# Tuning a minibinder against an SCP2 domain protein

The starting design is a 65-residue helical minibinder directed at an SCP2 domain-containing protein from Candidatus Marsarchaeota. Every structure and binding outcome here is computed rather than measured.

Target: MQKLYQKHFMCAMRSCLMEDPATVLEEVIKNALTDPSNKQKIKGLNKTLQFKPSGADPFYLEIANDTATVKKGNAQNAVATIIMSAQDMVDMFRGKLNPISAFMSGRLRVEGNLFEAQSLAALLG

Starting design: DSYEMQRLLMRLKRGEPYDPEEVIRVYRDFVRNSSRSSAKFALELLKMALDNEELIRELEEIFNN

Modelled complex:
Amino acid sequence: MQKLYQKHFMCAMRSCLMEDPATVLEEVIKNALTDPSNKQKIKGLNKTLQFKPSGADPFYLEIANDTATVKKGNAQNAVATIIMSAQDMVDMFRGKLNPISAFMSGRLRVEGNLFEAQSLAALLG
Amino acid sequence: DSYEMQRLLMRLKRGEPYDPEEVIRVYRDFVRNSSRSSAKFALELLKMALDNEELIRELEEIFNN
């Protein structure tokens, strides 16, 4: 009984501590790039994807110089901007929210080139 | 190309009237000029936006070649 209550408490604490979507993306990208085939897919690319979460600070994914970097703020040359709530964005990066369904329902909005945004996401999936 | 396909998808998502022959032309051109991944993604969106089974079947045939 004590161990079960402790597990419930720790789960509740995690639910109350909202993850920062930029930090989650950094983790996902770092893990994806441990695979050499993903490293090969980004070679020679120079493209930027902007994220604007409601409830958190904006950030962008910059693929350049054979690497992928998450940076805070707003990019000048993003090919697309992804707009959704910070919680939904975290859920999407964690694989808990389907981006196609979110797009069709209006939970995820895209400004700029939709297929460039999908293409960049697919490189690391 | 991809911009034309995106404009079509946005019109369909808004529920605007469309010409089935335009949808077929735009999708066929898109399939010819895009990756298989992008073509499949566009097809999934078209299938969710359209309520015309015959048109959807024609689009599936274009994708499968």

Binder helices 1 and 3 lie against a largely hydrophobic patch formed by target Ile100, Phe103, Met104, Leu114 and Phe115, and helix 2 adds Phe30. Binder Gln6 and Lys13 hydrogen bond to the target's backbone, while binder Ser37 and Ser38 bond to target Gln118.

All mutations are in the binder. Each mutant is built on, and compared with, the best design so far, called the template.

## Mutant 1

If the binder carried p.Met5Phe and p.Phe41Trp, would its predicted binding get stronger?

Result: No, it would weaken instead. In helix 1, Phe5 meets target Phe115 as methionine does. In helix 3, Trp41 keeps the phenylalanine's partners and also reaches target Ala117 and Ala121. The added contact does not explain the setback, and neither mutation can be blamed individually.

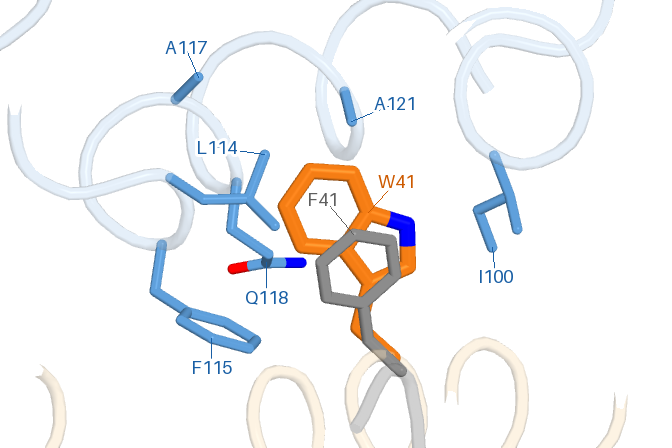
p.Phe41Trp among target Ile100, Leu114, Phe115 and Gln118, with the old side chain gray, the new one orange and target residues blue. Here and below, any dashes link polar atoms that lie close in one sampled model; the text counts only contacts that most of the models share.

## Mutant 2

Would the binder be expected to bind better or worse after p.Gln6Leu?

Result: Much worse. From helix 1, Gln6 hydrogen bonds to the backbone of target Gly112 and Leu114. Leucine still rests against target Leu114 and Phe115 but has no amide to make those bonds, which probably leaves backbone groups covered without a partner.

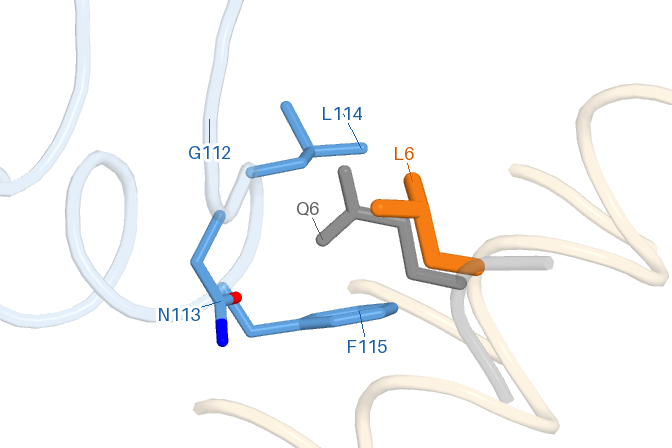
p.Gln6Leu beside target Gly112, Asn113, Leu114 and Phe115.

## Mutant 3

Does p.Phe30Val strengthen the binder's modelled hold on the target?

Result: No, predicted binding gets far weaker. Phe30 reaches from helix 2 to target Phe115, whereas the shorter valine makes no lasting contact. Removing the ring likely opens a gap beside Phe115 and may also loosen the binder's own core.

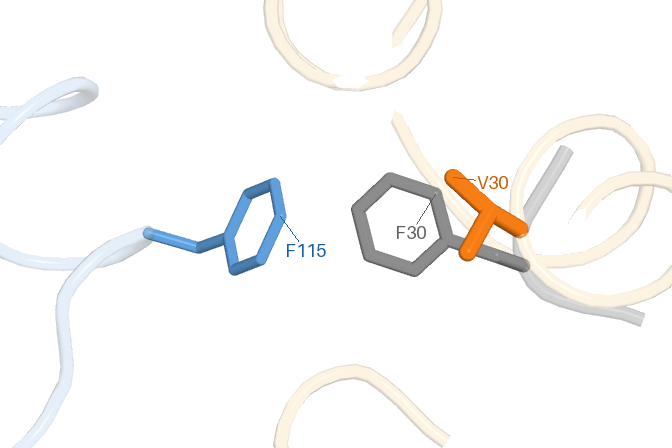
p.Phe30Val with target Phe115.

## Mutant 4

With p.Ser2Glu and p.Leu45Ala, would predicted binding get stronger?

Result: Yes, it would, and this mutant becomes the template. Where Ser2 only grazes the target from helix 1, Glu2 hydrogen bonds to target Asn113 and leans on Phe115. In helix 3, Ala45 keeps the leucine's contact with target Met104 but gives up Phe103.

Binder Leu9 now reaches target Phe103, binder Met48 meets target Ile100, and binder Ser38 bonds to target Ser119. A smaller residue 45 may let the helices settle closer, although either mutation could account for the gain.

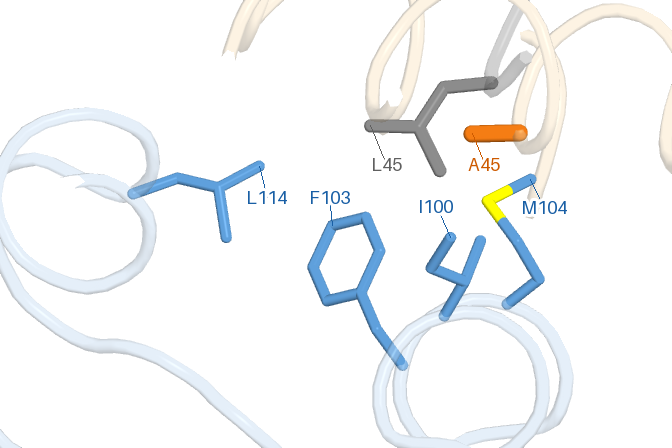
p.Leu45Ala near target Ile100, Phe103, Met104 and Leu114.

## Mutant 5

Is binding predicted to be better or worse after p.Tyr3His and p.Leu9Glu?

Result: Far worse, and the binder can no longer be placed reliably. In the template's helix 1, Tyr3 touches target Asn113 and Leu9 touches target Phe103. Burying a charge in place of leucine is a plausible cause, but the histidine may contribute.

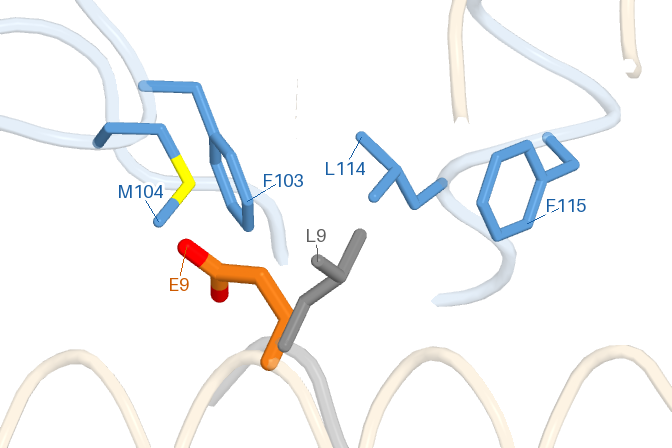
p.Leu9Glu, laid onto the template's pose, with target Phe103, Met104, Leu114 and Phe115.

## Mutant 6

Does p.Met10Glu strengthen the binder's predicted grip?

Result: Yes, it does, and Glu10 passes into the template. Both side chains extend from helix 1 to target Phe103, so the contacts do not explain the gain. Perhaps this position is partly exposed, letting glutamate's carbons touch the ring while its charge stays in water.

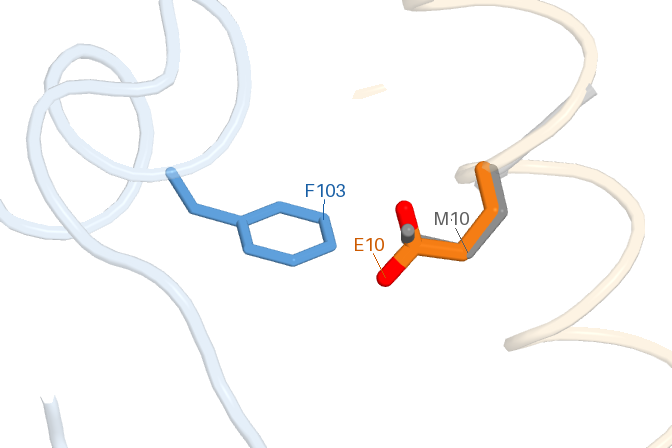
p.Met10Glu beside target Phe103.

## Mutant 7

If the binder carried p.Ala45Arg and p.Ala49Leu, would modelled binding get stronger?

Result: No, it would weaken sharply, with no dependable arrangement of the complex. In the template's helix 3, Ala45 touches target Met104 and Ala49 just brushes it. Two larger side chains, one of them charged, probably crowd this nonpolar spot.

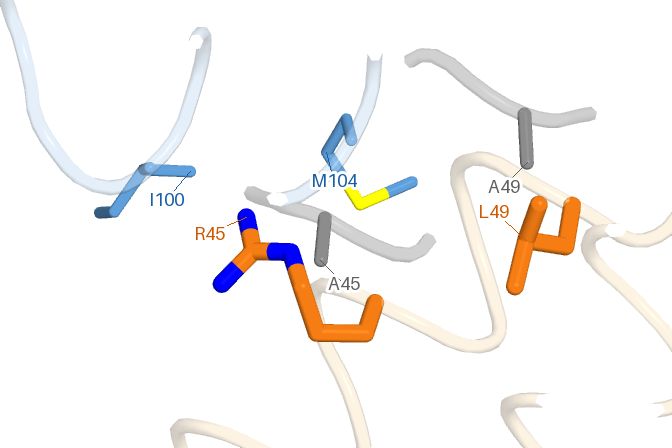
p.Ala45Arg and p.Ala49Leu near target Ile100 and Met104.

## Mutant 8

Should we expect better or worse binding after p.Phe41His and p.Glu44Asp?

Result: Much worse. His41 keeps target Ile100 and hydrogen bonds to target Gln118, but loses Leu114. One turn along helix 3, the shorter Asp44 hardly reaches target Ile100, which glutamate lies against. Binder Ser37 and Ser38 also lose their bonds to Gln118, so the new bond seems a poor exchange.

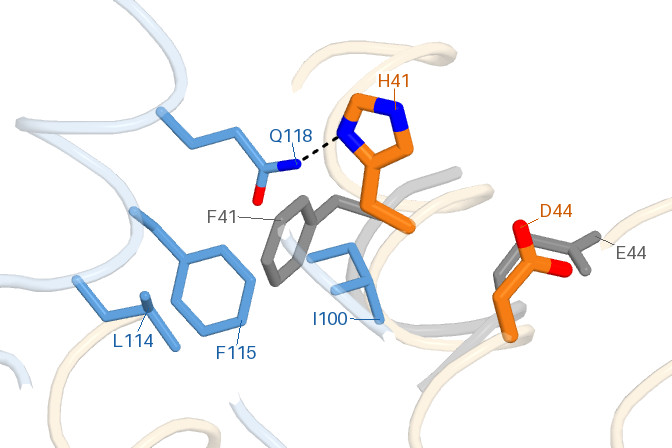
p.Phe41His and p.Glu44Asp with target Ile100, Leu114, Phe115 and Gln118.

## Mutant 9

Does p.Phe41His alone strengthen the computed hold on the target?

Result: No, predicted binding gets far weaker, so histidine is enough to cause a large loss. Contact with target Leu114 disappears again, as do both serine bonds to target Gln118, and binder Lys13 stops leaning on target Phe103. The smaller, more polar ring likely fills this hydrophobic site poorly.

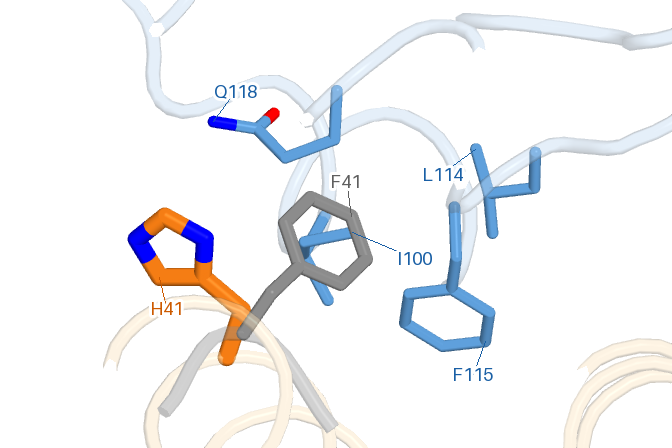
p.Phe41His among target Ile100, Leu114, Phe115 and Gln118.

## Mutant 10

With p.Glu10Asn and p.Phe41Leu, would predicted binding get stronger?

Result: No, it would weaken greatly. Asn10 scarcely touches target Phe103. Leu41, like histidine, keeps target Ile100 and Gln118 but misses Leu114, and both serine bonds to Gln118 vanish. The repeated pattern suggests that position 41 needs size as well as hydrophobicity, though Asn10 may share the blame.

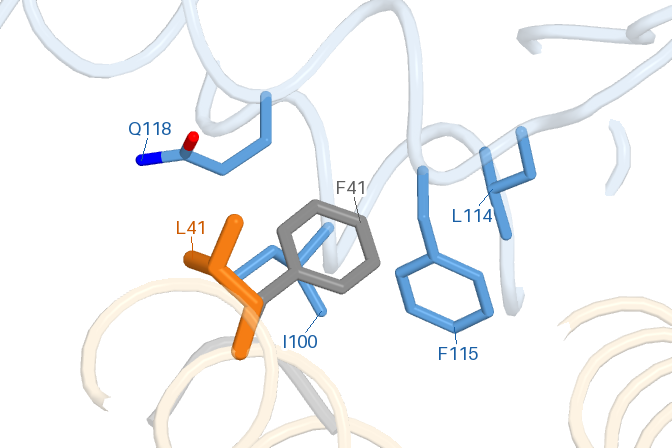
p.Phe41Leu among target Ile100, Leu114, Phe115 and Gln118.

## Mutant 11

Would the binder be predicted to bind better or worse after p.Glu2Gln and p.Lys13Leu?

Result: Neither, it should be similar, and the template stands. Gln2 preserves the hydrogen bond to target Asn113. In helix 1, Leu13 still lies against target Phe103 and Met104 but lacks lysine's bond to the Phe103 backbone. Binder Leu9 gains target Met104, while binder Glu10 loses Phe103. The lysine's bond appears dispensable, at least in this pairing.

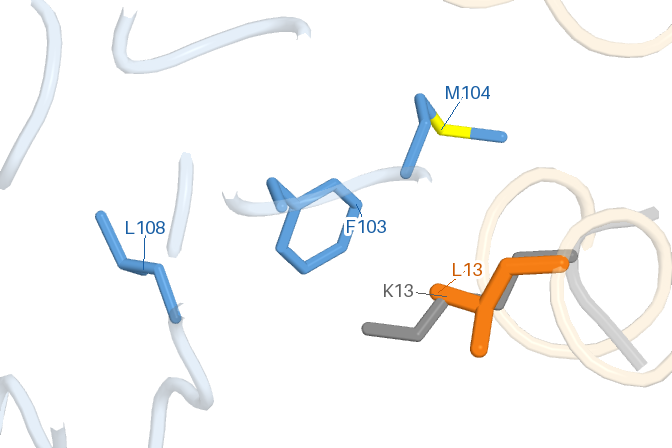
p.Lys13Leu near target Phe103, Met104 and Leu108.

## Mutant 12

Does p.Tyr3Asn strengthen the predicted hold?

Result: No, modelled binding stays roughly where it is, and Tyr3 is kept. Asparagine gives up the tyrosine's contact with target Asn113, so that contact seems to matter little. This also points toward Glu9 as the trouble in mutant 5.

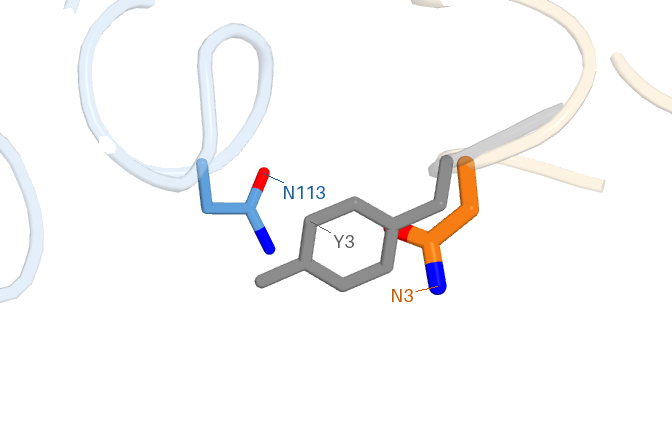
p.Tyr3Asn beside target Asn113.

## Mutant 13

If the binder carried p.Ser38Asn and p.Ala45Tyr, would computed binding get stronger?

Result: No, it would weaken. Asn38 trades the serine's bonds to target Gln118 and Ser119 for contact with Phe115. Tyr45 spreads from target Met104 across the hydrophobic patch and bonds to Gln118. Meanwhile, binder Phe41 shifts from target Ile100 to Ala122, binder Leu9 loses target Phe103, and binder Ser37 loses its bond. Tyrosine may be displacing its neighbors, but its effect cannot be separated from that of Asn38.

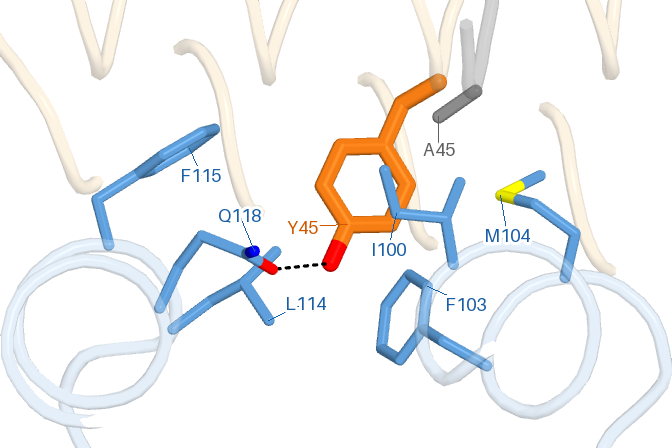
p.Ala45Tyr with target Ile100, Phe103, Met104, Leu114, Phe115 and Gln118.

## Mutant 14

Is binding expected to be better or worse after p.Glu2Ser and p.Phe41Trp?

Result: Better, and this mutant is the new template. Restoring Ser2 removes the bond to target Asn113 but keeps contact with Phe115. Trp41 retains target Ile100, Leu114 and Gln118 and adds Phe103 and Phe115, while binder Leu9 also gains Phe115.

Mutant 1 also has Trp41, but alongside Phe5, Met10 and Leu45, and there its ring reaches target Ala117 and Ala121. Ala45 may leave room for it to turn toward Phe103, although no mutant tests Trp41 alone.

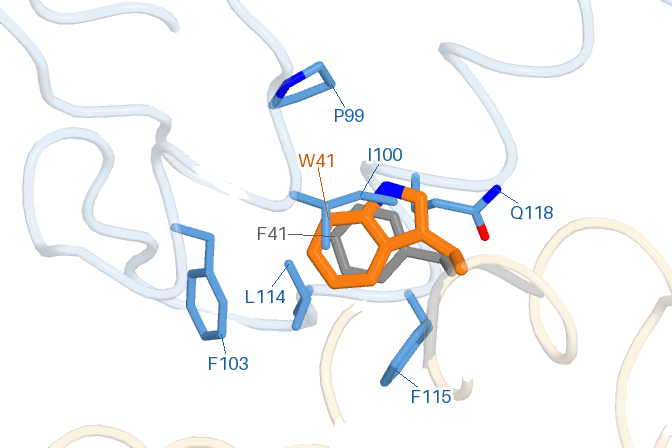
p.Phe41Trp among target Ile100, Phe103, Leu114, Phe115 and Gln118.

## Mutant 15

Does p.Gln6Tyr strengthen the binder's modelled grip?

Result: No, predicted binding gets much weaker. Tyr6 adds contact with target Phe103 and Phe115 and bonds to the backbone of target Val110, but the bonds to Gly112 and Leu114 are gone. Leucine loses the same bonds, suggesting that the fit of glutamine's amide matters more than extra packing.

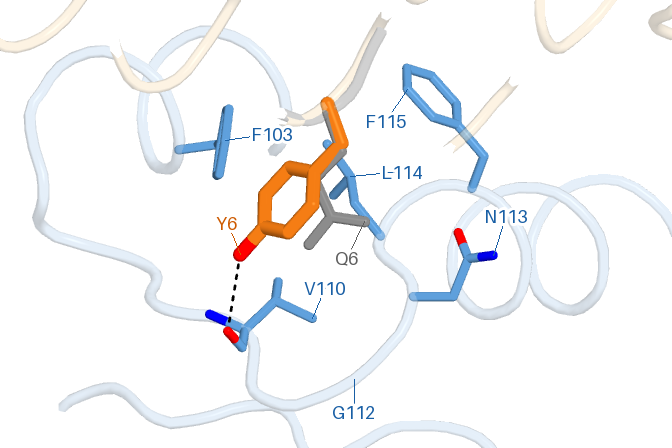
p.Gln6Tyr with target Phe103, Val110, Gly112, Leu114 and Phe115.

## Mutant 16

With p.Glu10Asp, would predicted binding get stronger?

Result: No, it would stay about the same, and Glu10 remains. The shorter aspartate keeps the charge but only skims target Phe103. Glutamate's advantage over methionine may therefore come from its charge or polarity more than its packing.

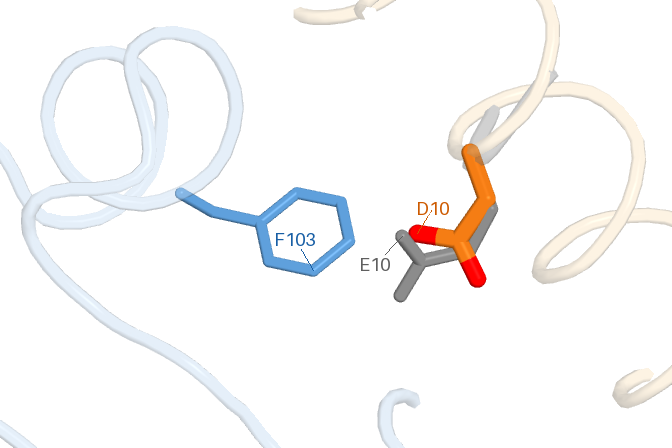
p.Glu10Asp beside target Phe103.

## The final design

Mutant 14 is the best overall, with a confidently modelled interface and far better predicted binding than the starting design. It carries p.Met10Glu, p.Phe41Trp and p.Leu45Ala.

Final design: DSYEMQRLLERLKRGEPYDPEEVIRVYRDFVRNSSRSSAKWALEALKMALDNEELIRELEEIFNN

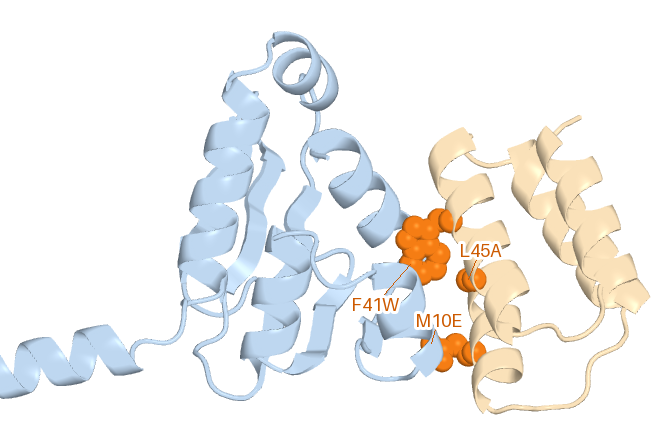
The final complex, with the target pale blue, the binder pale orange and side chains that differ from the start as orange spheres.

## What this target wants from a binder

The predictions favor a large aromatic residue at binder position 41, covering target Ile100 and Leu114. In the best design this is tryptophan, with a small alanine at 45. They also favor Phe30 against target Phe115, Gln6 bonded to the backbone of target Gly112 and Leu114 and, less certainly, a nonpolar residue at binder position 9.

Binder Ser37 and Ser38 look worth keeping, since their bonds to target Gln118 are lost in several mutants with weaker predicted binding. An acidic residue suits binder position 10, while positions 2, 3 and 13 appear more tolerant.

The predictions argue against replacing Gln6 or shrinking residues 30 and 41. On the evidence of paired mutations, they also discourage charge at 9 and bulk at 45. Extra contacts appear to be of little help when they displace the ones that carry the interface.